The target is the IS111A/IS1328/IS1533 transposase from Flexistipes sinusarabici.

Target sequence: MKSYEKVVGIDVSKETLSISLYDGKSHISYETRNTVKSFFNDFVKKEKGIDFSKVLFMLENTGVYHLRLATHLSKECGYIVSVANPLVIKRYSQMNLKRVKTDKADARLIAEYGYINGDDWLFSPRDIDYYKIDMKLKAVEDFRKQINMLSNQIEAIEYLPFKDNSTLNAYKNL

Starting minibinder sequence: LRAMIDRLEREIRRFERRYWRYNPSPNFPPPPGANEPDPDDPGPVSRAEFDRTMADFDRQLDEIARRIDALRRALGLPPPQ

Computed backbone of the complex, before any changes:
Amino acid sequence: MKSYEKVVGIDVSKETLSISLYDGKSHISYETRNTVKSFFNDFVKKEKGIDFSKVLFMLENTGVYHLRLATHLSKECGYIVSVANPLVIKRYSQMNLKRVKTDKADARLIAEYGYINGDDWLFSPRDIDYYKIDMKLKAVEDFRKQINMLSNQIEAIEYLPFKDNSTLNAYKNL
Amino acid sequence: LRAMIDRLEREIRRFERRYWRYNPSPNFPPPPGANEPDPDDPGPVSRAEFDRTMADFDRQLDEIARRIDALRRALGLPPPQ
Repeated sequence: MKSYEKVVGIDVSKETLSISLYDGKSHISYETRNTVKSFFNDFVKKEKGIDFSKVLFMLENTGVYHLRLATHLSKECGYIVSVANPLVIKRYSQMNLKRVKTDKADARLIAEYGYINGDDWLFSPRDIDYYKIDMKLKAVEDFRKQINMLSNQIEAIEYLPFKDNSTLNAYKNL
Repeated sequence: LRAMIDRLEREIRRFERRYWRYNPSPNFPPPPGANEPDPDDPGPVSRAEFDRTMADFDRQLDEIARRIDALRRALGLPPPQ
């Protein structure tokens, strides 16, 4: 059962946020930088008549660019946050025969989808712990790639017409 | 150094499996092997233990980074982009 009077749909990119405040009938649009500070200064503080503890914040999963805001809203503010799969948002757009090609149109679509289905995608602060673990694994993979590149460079030294045992010993210590 | 990276990956993946076992999430699929018994399972992960474990992983990653950088300098190679 939906209990939210309003939904805030947020289309997140690397540098910017497109925001749509939706009450079930109409949208009010905002744009700001992708930082928590800018989100509050340019949107939340300007909507003084809204009790944001009763609002659903709906974001689209962008890999990583949504995580700082989603975490702050859910963990630090205690607000209700949902993060939906982009494929599901895309299918919702196609079912309504909309051509979603602008950031403002995307934020409106996210808000409308969240108004109807947002409870299916609730974001928990504990979900952030999984992202923290994943970040460590990604760093390991990056370092493994760097070691492989160094190994290839050292291997090429072995084909030189002279021997450099100091460089080969450095490789063996990898 | 390869041994350090391999060991760290095994530690992280084992911790991931343990964390999921006690904190499953509909938004995150079980990691490989999470449903298999682990006779050495220390039990649930507290917030304090989680934070200490992440800090320990960060310390190991920093050491690996330092060793890679030192190796590049010894070989006369530029830092990575």

All structures and binding outcomes here are computed predictions, and none has been measured in an experiment.

Problem 1. The starting binder is the first parent sequence. Classify the predicted effect of its substitutions F15M/P24I/L77F on binding as increased, decreased or unchanged.

Solution. Essentially unchanged, so the parent sequence stays. In the binder's first helix, M15 loses the contact F15 makes with target I133. In its tail, F77 keeps target Q153 and adds L150, while loop position 24 only grazes target Y130 either way. The loss and gain may cancel, or each may matter little.

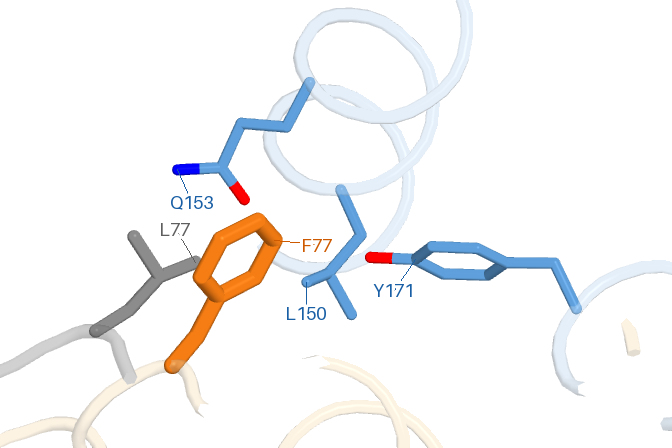
L77F beside target L150, Q153 and Y171, with the old side chain gray, the new one orange and target residues blue. These views use one predicted model apiece and draw its polar contacts as dashes; the text follows the consensus of the predictions, so the two can differ.

Problem 2. If we swap in E16R/Y19F, is the binder predicted to hold the target any differently?

Solution. Yes, it holds better in the model and becomes the parent sequence. In the first helix, E16 touches only target I133, whereas R16 also reaches Y130 and forms a salt bridge with D134. F19 gives up tyrosine's hydrogen bond to target D129 but still lies against D129, Y130 and I133, and adds R126. A positive charge plausibly suits D134, and a nonpolar ring this patch, but their effects are not separated.

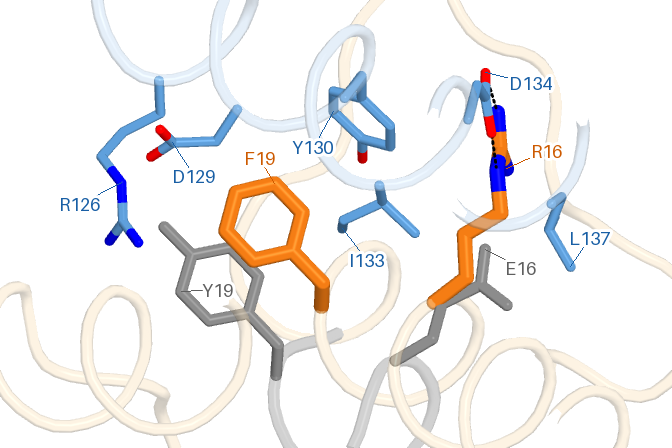
Y19F and E16R with target R126, D129, Y130, I133 and D134.

Problem 3. Is R16E/R72Y expected to enhance or reduce affinity?

Solution. It is expected to reduce it, and is dropped. E16 loses target Y130 and the salt bridge, returning an acid to the neighbourhood of target D134. In the second helix, Y72 preserves arginine's hydrogen bond to target Q146 and contact with L150, and adds M149. The contacts point toward position 16, without isolating it.

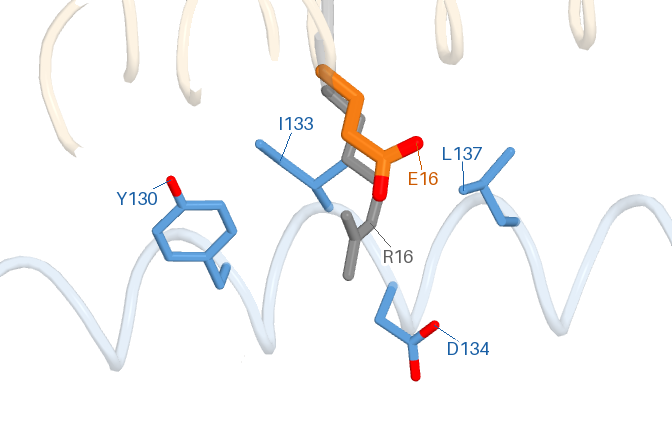
R16E near target Y130, I133 and D134.

Problem 4. Classify predicted binding after F19Y/P26M/L61A as increased, decreased or unchanged.

Solution. Decreased, so the parent sequence stands. Y19 regains its hydrogen bond to target D129, and loop position 26 trades target W121 for D120. In the second helix, A61 retains target F143 but cannot reach K136 and A139 as leucine does. Thinner packing may contribute, though any of the substitutions could be responsible.

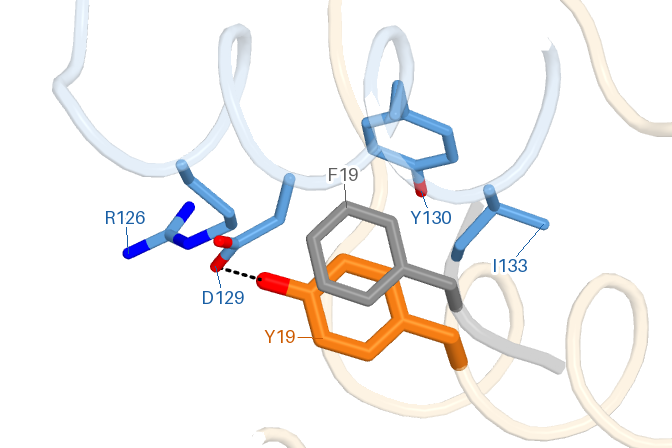
F19Y among target R126, D129, Y130 and I133.

Problem 5. With L1I/F19Y swapped in, does the modelled grip on the target change?

Solution. Yes, the predicted grip weakens, and the pair is discarded. Binder position 1 touches target I147 with either side chain. Y19 hydrogen-bonds to target D129 but loses R126. Since L1I is conservative, the hydroxyl is the likelier cause: its hydrogen bond may not repay the cost of shedding water.

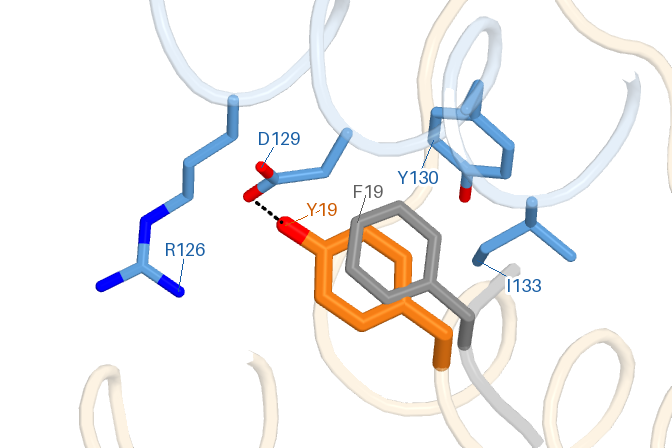
F19Y beside target R126, D129, Y130 and I133.

Problem 6. Should we expect R16F/S25N/R72M to raise or lower affinity?

Solution. Lower affinity is expected, so the parent sequence remains. F16 still rests on target Y130 and I133 but cannot pair with D134. M72 keeps target L150 without the hydrogen bond to Q146. In the loop, N25 preserves serine's bond to target D127 and adds Y130. The lost polar interactions could matter together, as could loop contacts that disappear at binder P26 and N27.

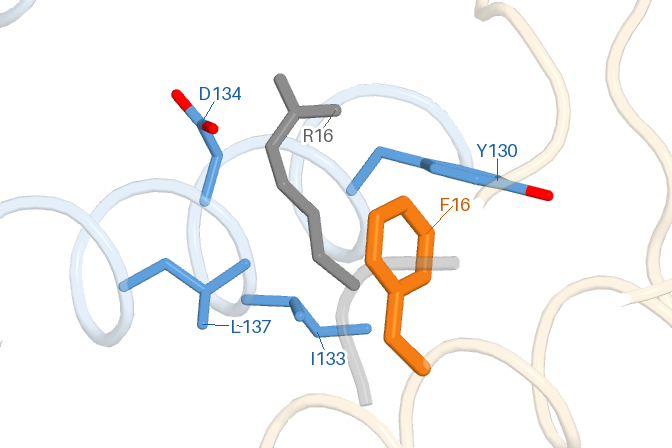
R16F near target Y130, I133 and D134.

Problem 7. Does N27Q/R47Y leave computed binding increased, decreased or unchanged?

Solution. Increased, giving a new parent sequence. In the loop, N27 hydrogen-bonds to target N61 and the V83 backbone. The longer Q27 bonds to the target backbone at V83, W121 and L122 and lies against F123 and D127. In the second helix, Y47 sacrifices a salt bridge with target D129 but packs against R126, removing a positive charge from beside R126 and K132. Both better reach and less repulsion may help.

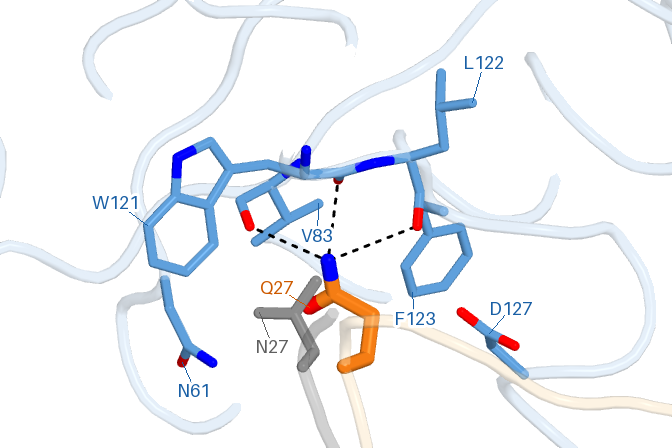
N27Q with target N61, V83, W121, L122, F123 and D127.

Problem 8. If we introduce F19V/W20I, does the predicted hold differ?

Solution. Yes, it is predicted to be far weaker, and neither substitution is kept. V19 retains target Y130 and I133 but loses R126 and D129, while I20 touches Y130 as tryptophan does. Binder V45 and Y47 also lose target R126. Small branched side chains probably cannot fill the space the rings occupy.

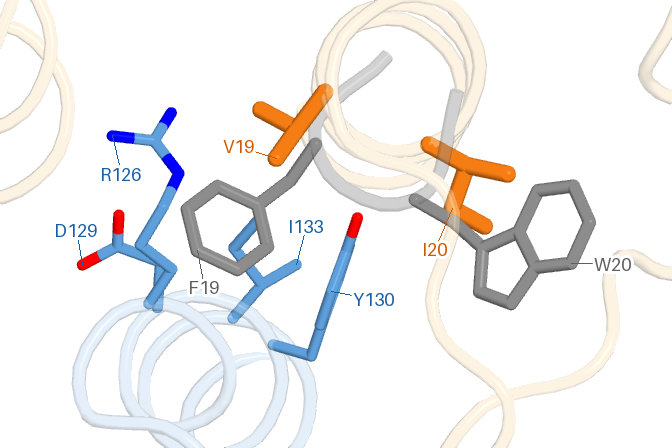
F19V and W20I beside target R126, D129, Y130 and I133.

Problem 9. Is R16K/F19A expected to be affinity-enhancing or affinity-reducing?

Solution. Expected to be reducing, so the parent sequence stays. K16 reproduces arginine's contacts, including the salt bridge with target D134. A19 keeps only target Y130, gaining a backbone hydrogen bond there but losing R126, D129 and I133. The missing ring is the likelier explanation.

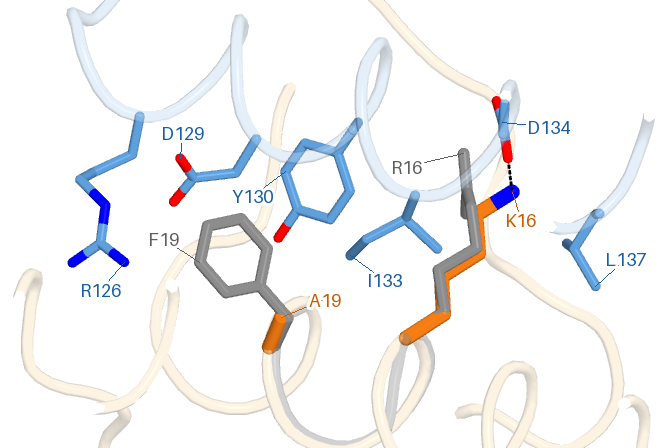
R16K and F19A with target R126, D129, Y130, I133 and D134.

Problem 10. Classify the modelled effect of F28V/A65V/L75S on binding: increased, decreased or unchanged?

Solution. Decreased, and the variant is set aside. Binder F28 spans target D127, Y130 and Y131, whereas V28 reaches only Y130. Near the end of the second helix, L75 sits against target I154, T167 and A170, while S75 merely brushes I154 and T167. Position 65 keeps target F143. Reduced packing at 28 is a plausible cause, but is not tested alone.

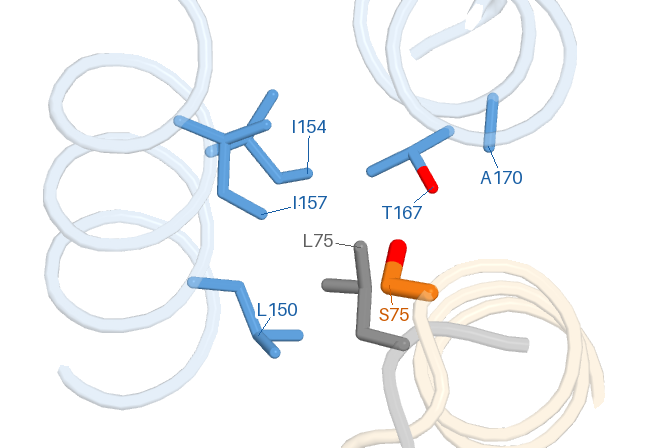
L75S near target I154, T167 and A170.

Problem 11. Does swapping in L71K/L75K/P80G alter how the binder is predicted to hold on?

Solution. Yes, the predicted hold improves, and this becomes the parent sequence. K71 keeps target L150 and binder K75 keeps target I154, but the leucines' contacts with A170 and T167 go. G80 loses proline's faint touch on target Q146, and binder R72 no longer bonds to Q146. Lysine's long carbon chain can still pack, but these contacts do not explain the gain.

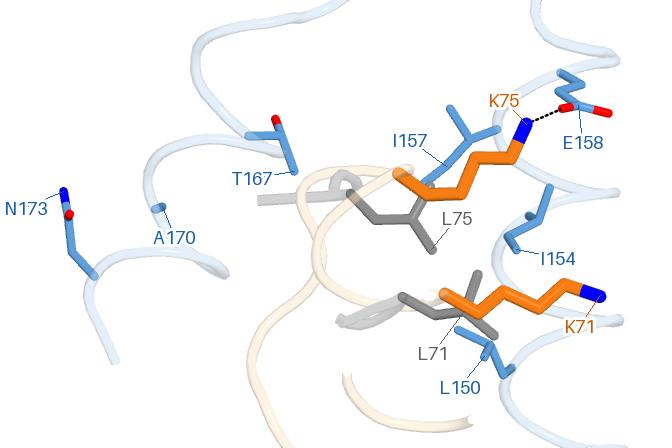
L75K and L71K with target L150, I154, E158, T167 and A170.

Problem 12. Is Y47R/R72M expected to strengthen or weaken binding?

Solution. It is expected to weaken it greatly, and is rejected. Y47 now lies against the target's own K75 as well as R126. R47 exchanges that packing for a salt bridge with target D129, bringing its charge close to R126 and K132. Position 72 touches target L150 either way, so repulsion and lost packing at 47 seem the stronger explanation.

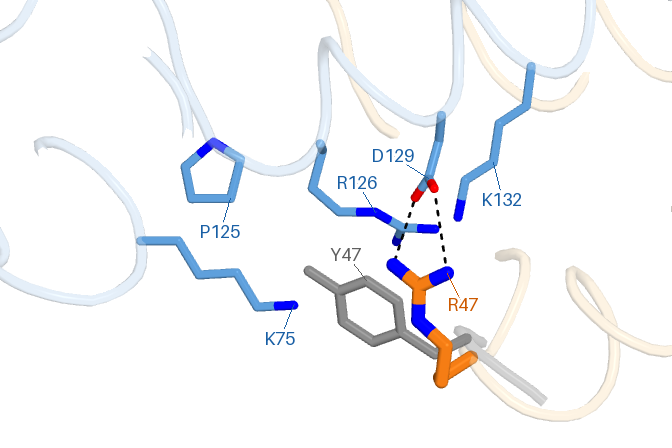
Y47R among target K75, R126, D129 and K132.

Problem 13. Is predicted binding increased, decreased or unchanged by S25H/A65I?

Solution. Sharply decreased, so the parent sequence stands. H25 maintains the hydrogen bond to target D127 and also packs against it, but nearby binder Q27 loses its bond to target W121 and its contacts with F123 and D127. I65, like alanine, touches target F143. Extra bulk may disturb the loop, crowd the helix, or both.

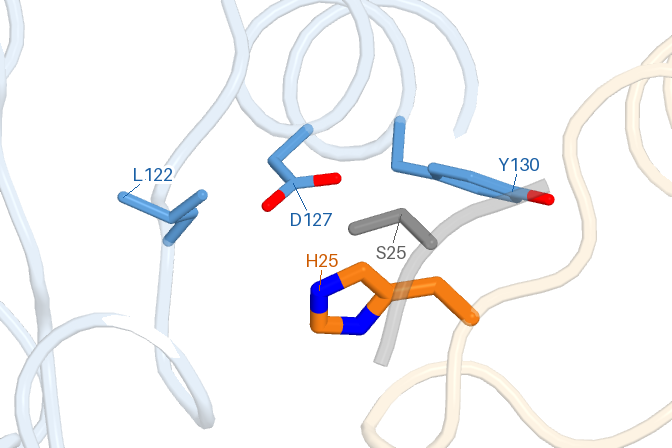
S25H beside target L122, D127 and Y130.

Problem 14. If the binder carries Y47K/K75F, does its modelled hold change?

Solution. Yes, it loosens in the model, and the pair is not adopted. K47 replaces tyrosine's packing with a salt bridge to target D129, close to the positive target residues K75 and K132. Binder F75 keeps target I154 and adds Y171. This again suggests that a positive charge suits position 47 poorly, although F75 may share the blame.

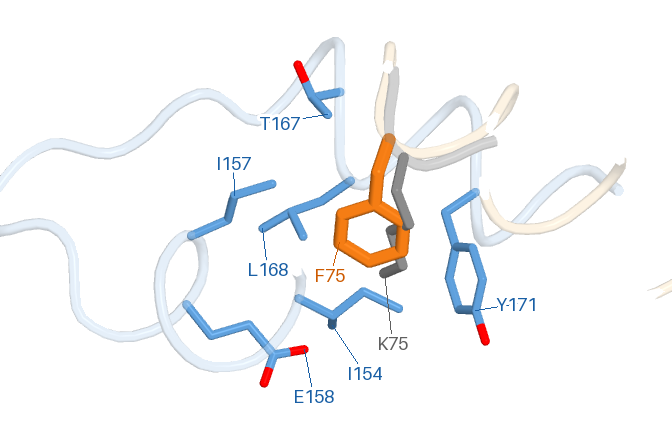
Binder K75F near target I154 and Y171.

Problem 15. Would N23L/Q27F be expected to enhance or reduce affinity?

Solution. A large reduction is expected, so the parent sequence remains. In the loop, L23 keeps the backbone hydrogen bond to target Y130 and adds contact with R126. F27 rests on target V83 and D127 but loses F123, and its ring cannot make glutamine's hydrogen bonds to the V83 and W121 backbone. Losing that polar anchor probably accounts for much of the drop.

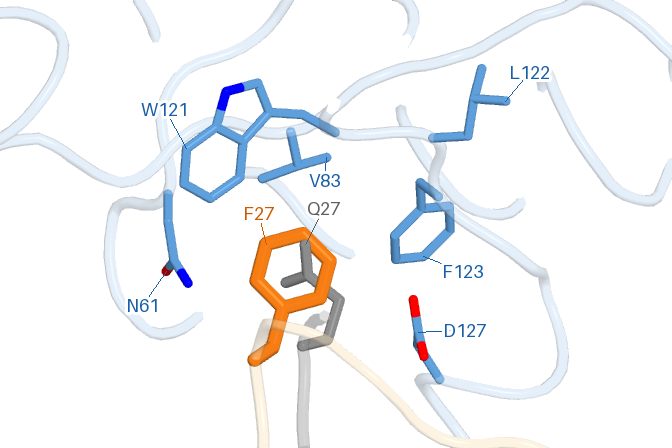
Q27F with target V83, W121, F123 and D127.

Problem 16. Classify the predicted effect of R16T/S46E/P78E on binding as increased, decreased or unchanged.

Solution. About unchanged, and the parent sequence is retained. T16 loses target Y130 and the D134 salt bridge and only skims I133. Position 46 stays at the fringe of target R126, E78 loses proline's contact with target Y171, and binder L61 gains target V140. Unless other changes compensate, the salt bridge is less important than earlier trials suggest.

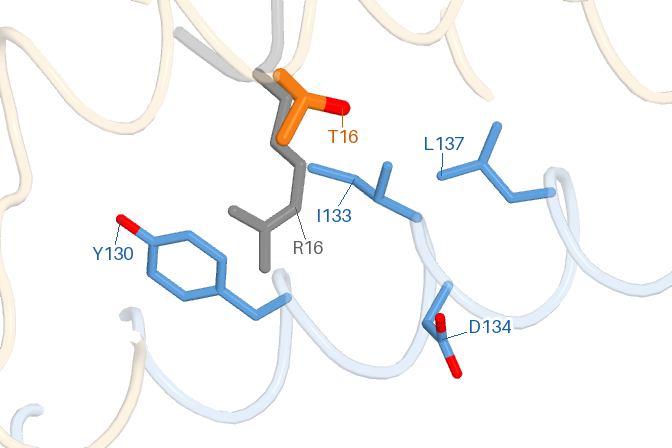
R16T near target Y130, I133 and D134.

The best design comes from trial 11. It carries E16R/Y19F/N27Q/R47Y/L71K/L75K/P80G and is predicted to bind far better than the start, with a confidently modelled interface.

Final sequence: LRAMIDRLEREIRRFRRRFWRYNPSPQFPPPPGANEPDPDDPGPVSYAEFDRTMADFDRQLDEIARRIDAKRRAKGLPPGQ

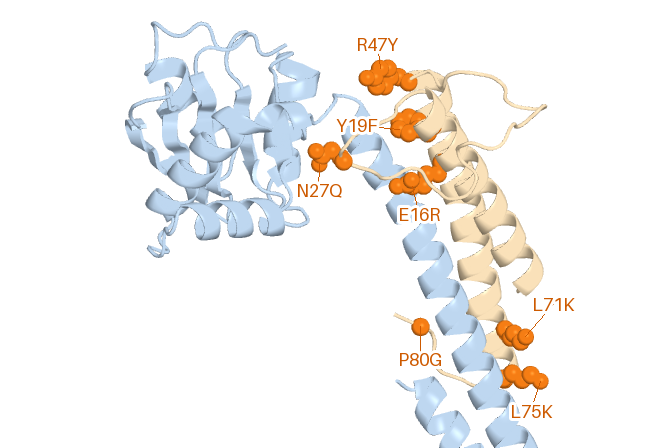
The final complex, with the target pale blue, the binder pale orange and side chains that differ from the start as orange spheres.

Against this target, the predictions favor a largely nonpolar face along the target helix that runs through Y130, I133, V140, F143 and I147. Binder I5, L8, I12, F15, F50, M54, L61 and I68 supply much of it, flanked by salt bridges from D6 and E9 to target R144 and from D58 to target K136. Most of these positions are never varied, and the other preferences are inferred from combined substitutions.

Around target R126 to I133, the predictions favor binder rings: phenylalanine at 19, tyrosine at 47, and probably W20 and F28. They also favor glutamine at 27 to hydrogen-bond with the target backbone. Arginine fits binder position 16 but appears replaceable, and lysines are accommodated at 71 and 75. The binder changes to avoid are a smaller or hydroxyl-bearing side chain at 19, a positive charge at 47, a nonpolar ring at 27 and, less certainly, more bulk at 25 or 65 or less at 61.